User: Here is a 75-residue minibinder against a DUF695 domain-containing protein from Nocardioidaceae.

Target: MTSLPPVHTQSDLLAVWRQLMEPLGFGGSSVWMLRIQPDRAVVPQVVEIAEVEGPPEPDLTESFAEVLRLLDQDDPGHAYAFLRSRPGTGTADHTDRAWAAFLYDAGRVAGVGVEVVHLATDADVVPLPLDEIGLGRTA

Starting binder: SKRYELRLGGIKLPNVEISEKDGVFILKFSREDAKILFSAIKSALENDDEDSEDIIDAVRSLFNEEFLRRLWLSN

In silico complex, binder last:
């Protein structure tokens, strides 16, 4: 069984996502979740939510936060890593930032640790740090 | 990859597609199935009936590594 390496640094997490997302070239848009144990080993299970072509519904945050709370109750001290994958080669757009903001917000509401969110495109896998997604908010 | 209809105590839950890559299980839900699942979990956590407990146990099984391994190998 091939296992993912442990995640101690941001570079480690990027390497894990690259291993999972390669080969790049996406036919649709998804959001992905990994869990990292307190000892930093990666749980060998990833959840994919497919068909996420538009931004998240505003009322989804509470429902997703409850799921995160349930998982945290069963496995305390886990960290949560999220990624959005989508077709195209362009840098993060409004929808990419909306999904990242939603994921950070759900984690905050649930009270769980969220690792830096990533974006996978046909060109690359890159981080979407919280401070960068806030810069895209206008009006 | 293998598609599974989640059932527990006669309660139908959304479909999940399970596959494996490099020793990692991938649990795939459509956007609509994920929303149904999230709503069911939220409702189950807010209630105290027997169906609520069954829903929570079904979700826990999806995140149980030993259960997934047995399910994958038996099919």
């Amino acid at each position: 069984m091939t296992s993912l390496p442990p995640v101690h640094t941001q570079s480690d997490l990027l390497a894990v996502w690259r291993q999972l997302m390669e080969p790049l070239g996406f036919g649709g848009s998804s959001v992905w979740m990994l869990r990292i144990q307190p000892d930093r080993a990666v749980v060998p299970q990833v959840v994919e939510i497919a068909e996420v072509e538009g931004p998240p519904e505003p009322d989804l945050t509470e429902s997703f936060a409850e799921v995160l709370r349930l998982l945290d109750q069963d496995d305390p001290g886990h960290a949560y890593a999220f990624l959005r994958s989508r077709p195209g080669t362009g840098t993060a757009d409004h929808t990419d930032r909306a999904w990242a903001a939603f994921l950070y917000d759900a984690g905050r509401v649930a009270g769980v640790g969220v690792e830096v969110v990533h974006l996978a495109t046909d060109a690359d896998v890159v981080p979407l740090p919280l401070d960068e997604i806030g810069l895209g908010r206008t009006a | 990859s293998k598609r599974y209809e989640l059932r527990l105590g006669g309660i139908k839950l959304p479909n999940v597609e399970i596959s494996e890559k490099d020793g990692v299980f991938i649990l795939k839900f459509s956007r609509e199935d994920a929303k149904i699942l999230f709503s069911a979990i939220k409702s189950a956590l807010e209630n105290d009936d027997e169906d609520s407990e069954d829903i929570i146990d079904a979700v826990r099984s999806l995140f149980n590594e030993e259960f997934l391994r047995r399910l994958w190998l038996s099919n």

How does it sit?

Advisor: The binder's fourth strand pairs with the target's backbone from Pro44 to Ala50. Its first two helices lie against a target helix bearing Phe64, Val67, Leu70 and Leu71, with salt bridges to target Glu57 and Asp74 on either side. These structures and all the binding effects that follow are computed, not measured. Each step makes swaps in the binder and is compared with the baseline, the best design so far.

User: Binder Ile26 rests on target Val46, Phe38 on target Ile49, Phe64 and Val67, and Ile56 on target Leu70. Do I26T, F38M and I56L together favour or disfavour complex formation?

Advisor: They are predicted to favour it, and become the baseline. Thr26 and Leu56 keep the old partners, while Met38 leaves target Ile49 and adds Leu60 and Ser63. Flexible methionine may follow the target helix better than a rigid ring, though no swap can be credited alone.

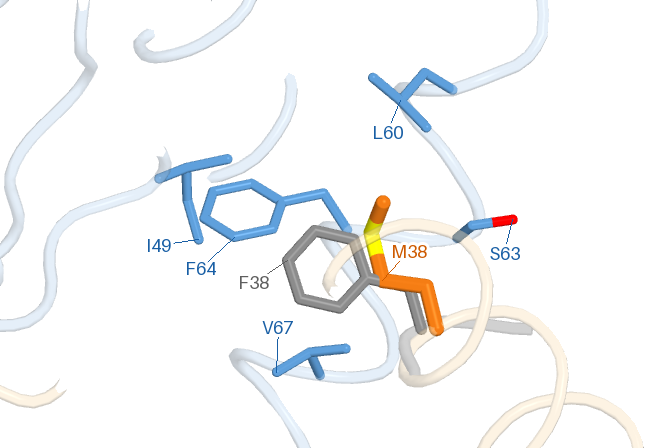
F38M near target Ile49, Leu60, Ser63, Phe64 and Val67, with the old side chain gray, the new one orange and target residues blue. In every panel, a dashed line is a polar contact in that particular model; the description keeps to bonds found in a majority of the models.

User: Binder Leu27 touches target Gln45 and Val47, Leu56 touches target Leu70, and Arg60 forms a salt bridge with target Asp74. Do L27K, L56G and R60Y compromise recognition?

Advisor: Yes, predicted recognition is compromised. Lys27 keeps only its backbone bonds, Gly56 hardly reaches target Leu70, and Tyr60 touches Asp74 without pairing charges. Any of these losses could contribute.

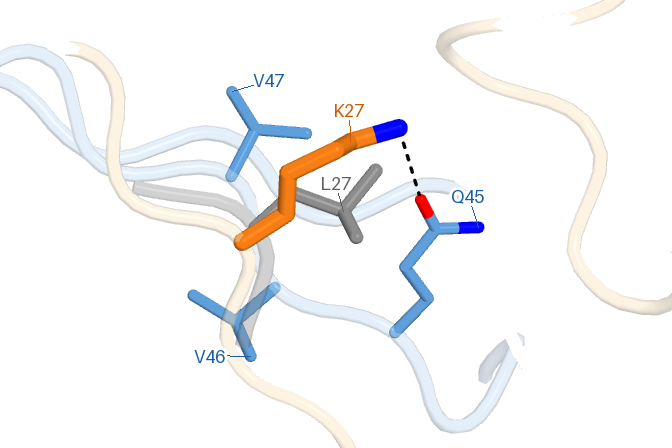
L27K beside target Gln45, Val46 and Val47.

User: Binder Thr26 lies on target Val46, Phe29 on target Val47 and Ile49, and Met38 along the target helix. With T26L, F29R and M38F, would binding suffer?

Advisor: Yes, it is expected to suffer. Leu26 adds target Trp32, but Arg29 retains only backbone bonds, and Phe38 trades target Leu60 and Ser63 for Ile49. Putting a charge where a ring covered hydrophobic residues is a plausible cost.

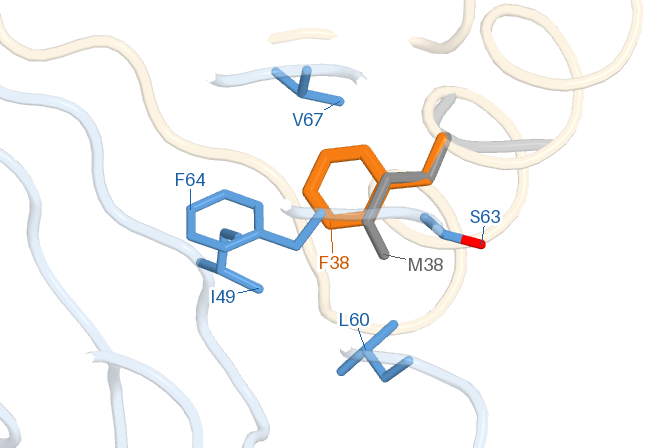
M38F among target Ile49, Leu60, Ser63, Phe64 and Val67.

User: Binder Ile41 grazes target Val67 and Leu70, and Leu62's backbone bonds to target Gln45. Would I41F and L62M tighten or loosen the grip?

Advisor: Loosen it, in the model. Met62 keeps the bond and Phe41 presses on target Glu66, Val67 and Leu70, but binder Leu56 loses Leu70 and binder Leu27 loses target Val47. The ring may crowd out existing packing.

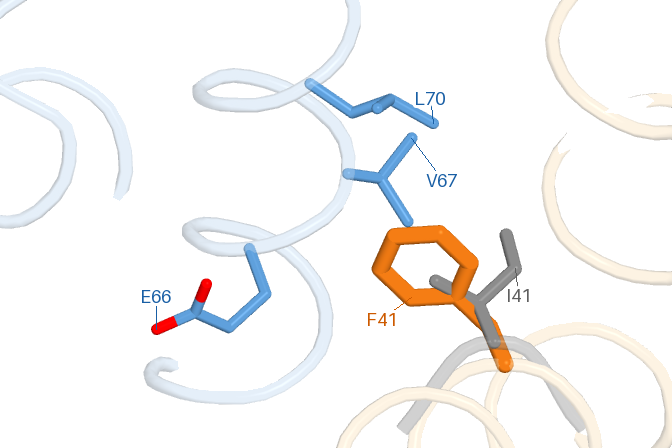
I41F against target Glu66, Val67 and Leu70.

User: Binder Val24 touches target Leu4 and Pro44, Phe63 touches target Arg35, Val47 and Leu71, and Glu65 touches target Pro44. Are V24A, F63A and E65Q bad news for binding?

Advisor: Yes, the prediction is bad news. Gln65 still meets target Pro44, but Ala24 loses Leu4, and Ala63 keeps only a backbone bond to Arg35. Removing the ring probably leaves a gap between the target's strand and helix.

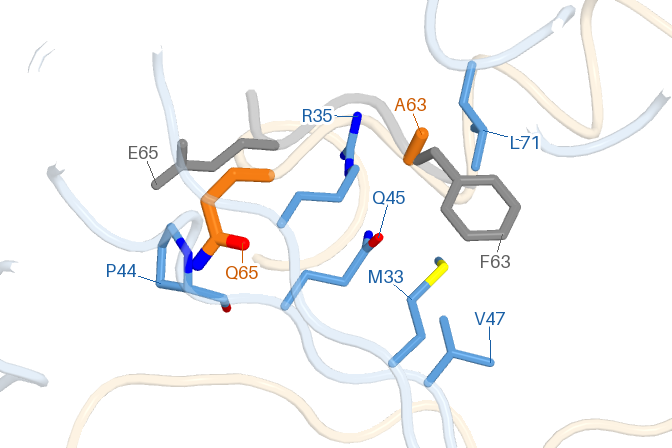
F63A and E65Q with target Arg35, Pro44, Val47 and Leu71.

User: I'm considering K28Y with A34Q. Binder Lys28 lies on target Glu48, and Ala34 on target Ile49. Is binding better or worse than the baseline's?

Advisor: Worse, as predicted. Tyr28 adds target Ala50 and Gln34 stays on Ile49, but binder Arg31 loses its salt bridge to target Glu57. The extra bulk may displace Arg31, and removing a positive charge beside target Glu48 may also hurt.

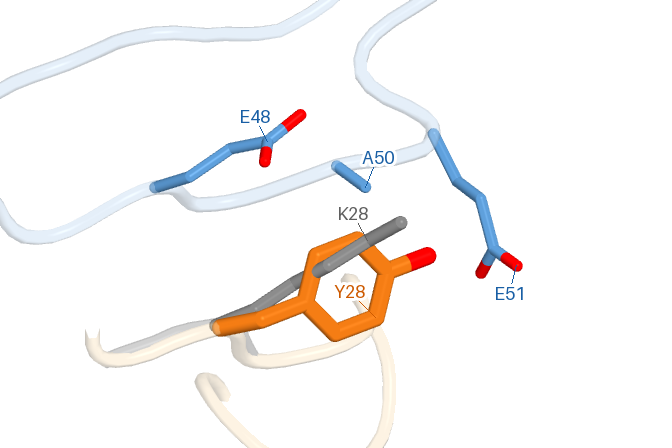
K28Y near target Glu48, Ala50 and Glu51.

User: Binder Phe25 makes backbone bonds with target Pro44 and Val46, Leu27 touches target Gln45 and Val47, and Glu65 touches target Pro44. Is the complex favoured or disfavoured by F25V, L27I and E65P?

Advisor: Favoured, by prediction, and all three enter the baseline. The strand pairing holds, Ile27 rests on target Val47, and Pro65 covers both Val43 and Pro44. Beta-branched valine and isoleucine suit strands, and proline offers a compact nonpolar surface, so each could be helping.

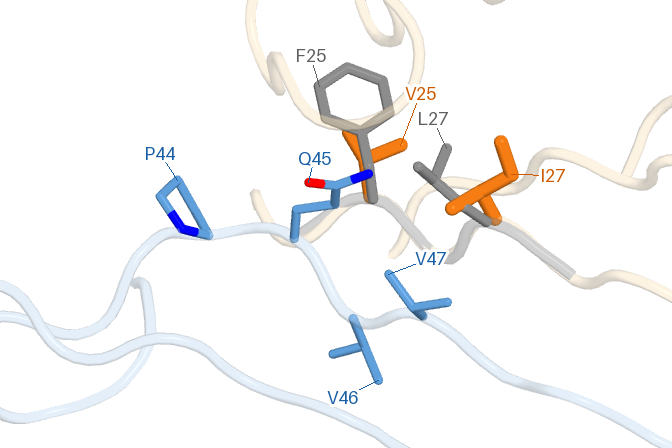
L27I and F25V along target Pro44, Gln45, Val46 and Val47.

User: Binder Arg60 still pairs with target Asp74. Does R60F alone compromise recognition?

Advisor: Yes, modelled recognition declines. Phe60 touches target Leu70 and Asp74, but the salt bridge is gone. As with tyrosine earlier, a ring seems a poor substitute for a positive charge here.

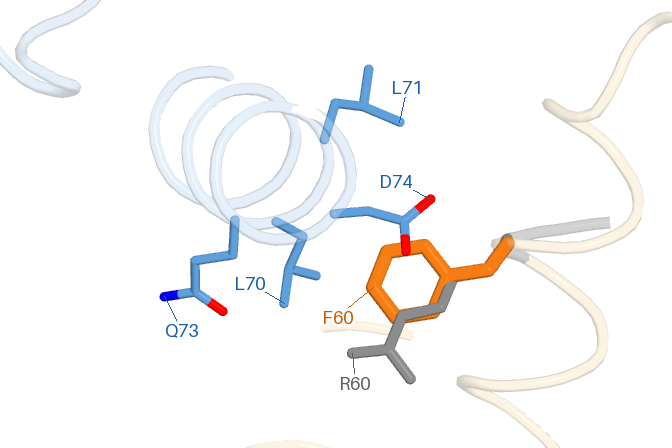
R60F beside target Leu70, Leu71, Gln73 and Asp74.

User: Binder Leu56 sits on target Leu70, and Phe63 now on target Met33, Val47 and Leu71. If L56E and F63L were made, would binding suffer?

Advisor: Yes, predicted binding suffers badly. Glu56 has no lasting contact, and Leu63 keeps only target Leu71 of those three. Carboxylate suits a leucine neighbour poorly, and Leu63 seems too small to span the ring's site.

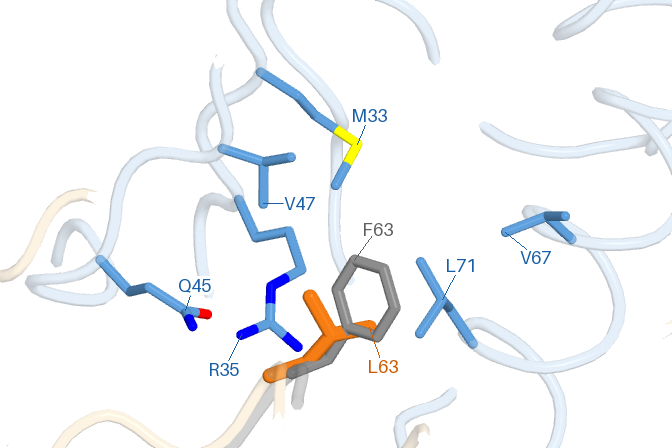
F63L among target Met33, Arg35, Val47 and Leu71.

User: Binder Ile55 makes no stable contact with the target. Would I55K tighten or loosen the grip?

Advisor: It is computed to tighten it, so Lys55 joins the baseline. It makes no stable contact either, although binder Ile41 gains target Leu70 and binder Arg31 rearranges. The contacts give no clear explanation; a positive charge may complement this acidic target from a distance.

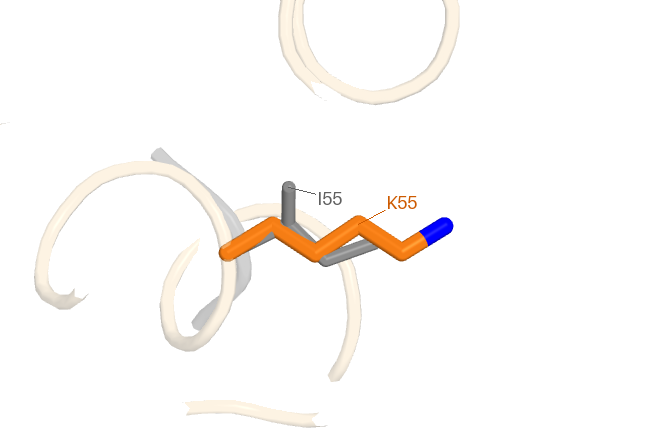
I55K, with no target residue close enough to draw.

User: Binder Leu62 bonds to target Gln45, Phe63 touches target Met33, Val47 and Leu71, and Pro65 lies over target Val43, Pro44 and Gln45. Are L62K, F63H and P65A bad news?

Advisor: Very bad news, the model says. The binder shifts position, Lys62 and His63 have no persistent partners, and Ala65 merely brushes target Asp74. Losing neighbouring nonpolar side chains together probably unseats this region.

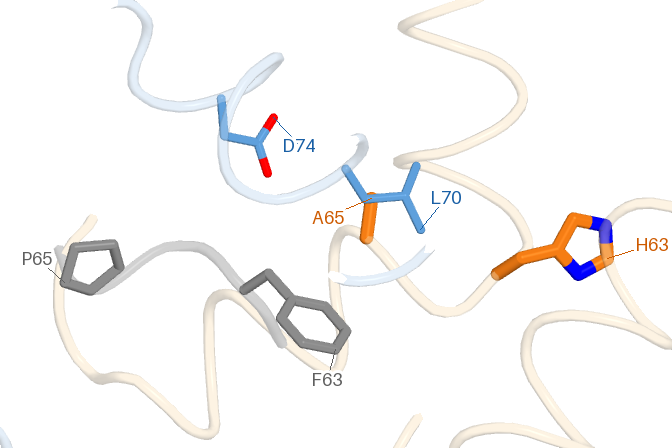
F63H and P65A with target Leu70 and Asp74, the old binder laid onto the new pose.

User: Binder Lys28 touches target Glu48 and Ala50, Pro65 covers target Val43 to Gln45, and Arg69 has no regular partner. Does a K28L, P65H, R69Q variant bind better or worse?

Advisor: Much worse, by prediction. Leu28 keeps only target Glu48, His65 only target Pro44, and Gln69 gains nothing. Reduced packing and the removal of two positive charges could both matter.

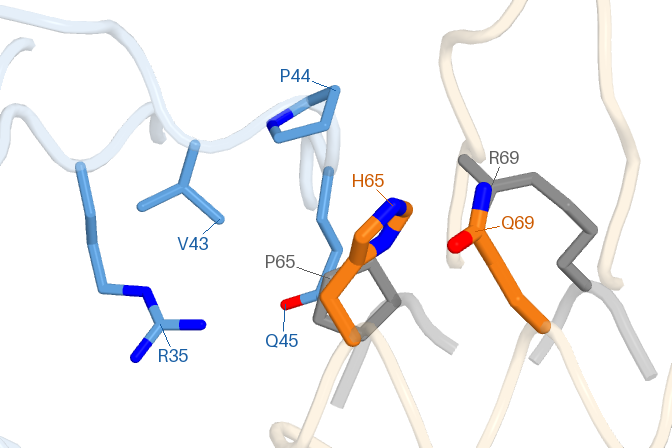
P65H and R69Q near target Arg35, Val43, Pro44 and Gln45.

User: Binder Val24 touches target Leu4, Leu68 touches target Gln45, and Pro65 sits as before. Do V24L, P65D and L68A favour or disfavour the complex?

Advisor: They are expected to disfavour it. Leu24 moves onto target Pro44, Gln45 and Val46, while Asp65 and Ala68 lose touch with the target. The new packing apparently cannot offset what the binder's third helix gives up.

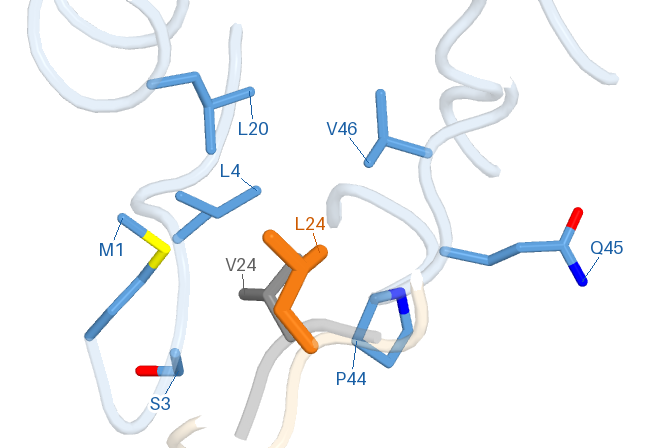
V24L near target Leu4, Pro44, Gln45 and Val46.

User: Binder Phe29 rests on target Val47 and makes backbone bonds with target Glu48 and Ala50. Does F29Q compromise recognition?

Advisor: Yes, severely in the prediction. The backbone bonds survive, but the packing on target Val47 disappears. This lone swap suggests that strand pairing needs a hydrophobic cover here, which fits the earlier arginine result.

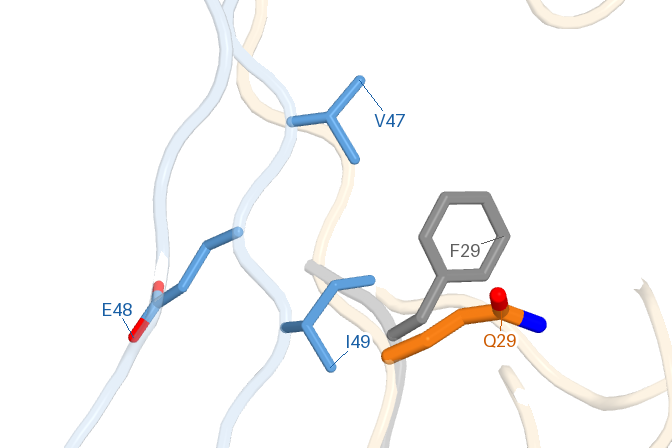
F29Q beside target Val47, Glu48 and Ile49.

User: Binder Glu50 has no steady partner on the target. With E50P, would binding suffer?

Advisor: No, it is predicted to hold about steady, and the baseline keeps Glu50. Pro50 also stays clear of the interface, probably explaining the tolerance. Evidently not every shift toward positive charge helps.

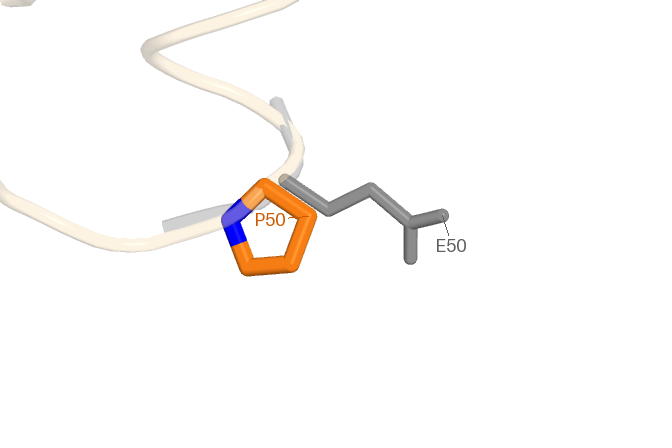
E50P, with no target residue near enough to show.

User: Binder Lys12 makes no lasting target contact, and Leu68 touches target Gln45. Would K12H and L68V tighten or loosen the grip?

Advisor: Tighten it, as modelled, and both go into the baseline. His12 remains off the interface and Val68 only skims target Gln45, which binder Ile27 now packs against. The smaller valine may make room, but the two swaps cannot be separated.

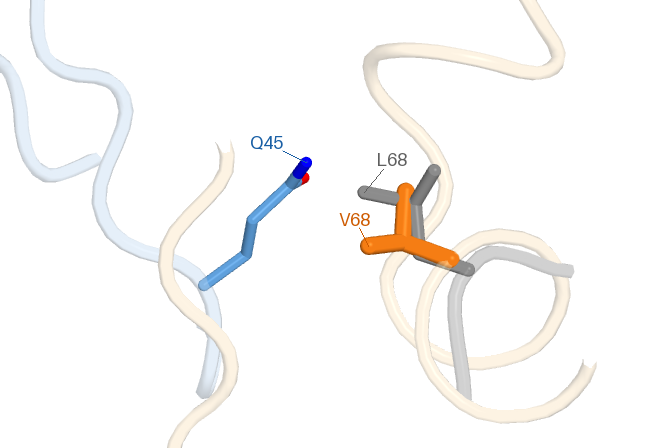
L68V beside target Gln45.

User: Binder Phe29 still covers target Val47. Is F29Y bad news for binding?

Advisor: Neither good nor bad in the prediction, so Phe29 stays. Tyr29 keeps the same packing and backbone bonds. The ring seems to be what counts, with the hydroxyl simply tolerated.

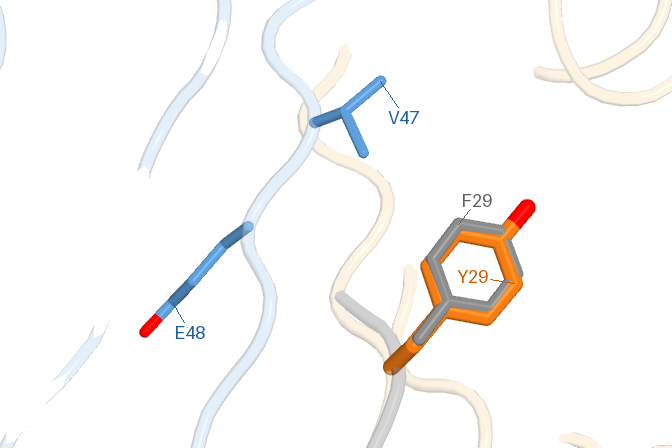
F29Y beside target Val47 and Glu48.

User: Binder Gly23, in a loop, lightly touches target Met1 and Pro44. Is G23I better or worse than the baseline?

Advisor: Predicted binding is far worse. Ile23 meets target Met1 and Ser3, but the adjoining strand loses packing on target Gln45, Val47 and Ala50. The turn may need a backbone shape that glycine adopts easily and isoleucine resists.

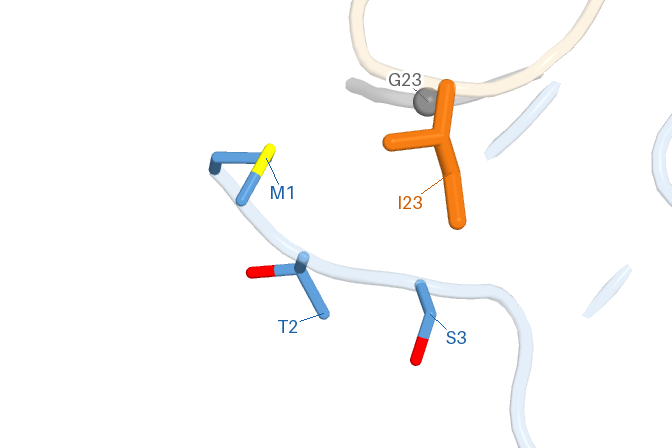
G23I near target Met1, Thr2 and Ser3.

User: Which design is best overall?

Advisor: The one carrying K12H, F25V, I26T, L27I, F38M, I55K, I56L, E65P and L68V. Its predicted binding is far better than the starting design's, with a confidently modelled interface.

Final binder: SKRYELRLGGIHLPNVEISEKDGVVTIKFSREDAKILMSAIKSALENDDEDSEDKLDAVRSLFNPEFVRRLWLSN

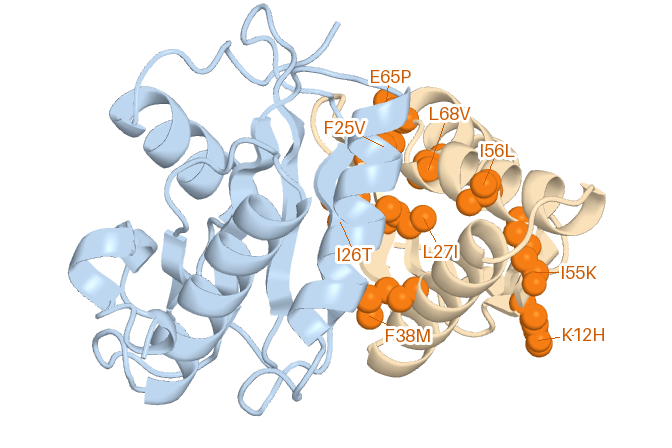
The final complex, with the target pale blue, the binder pale orange and side chains that differ from the start as orange spheres.

User: What does this target want from a binder?

Advisor: The predictions favour a strand whose positions 25, 27 and 29 pair with the target's backbone, with Ile27 and an aromatic ring at 29 covering target Val47. Around it, they favour Phe63 spanning target Met33, Val47 and Leu71, aliphatic Met38, Ile41 and Leu56 along the target helix, and Pro65 over target Val43 to Gln45. Most of these preferences come from combined swaps, so they are less certain than the ring at 29.

The favoured designs also keep positive charges by the target's acids: binder Lys28 near Glu48, Arg31 and Lys35 with Glu57, and Arg60 with Asp74. Lysine is preferred at 55 despite making no steady contact.

The predictions argue against replacing the ring at 29 with a polar chain, putting small or polar residues at 63, trading Arg60 for a ring, or placing a bulky branched residue at Gly23. Added contacts are no guarantee of better predicted binding when they disturb those already there.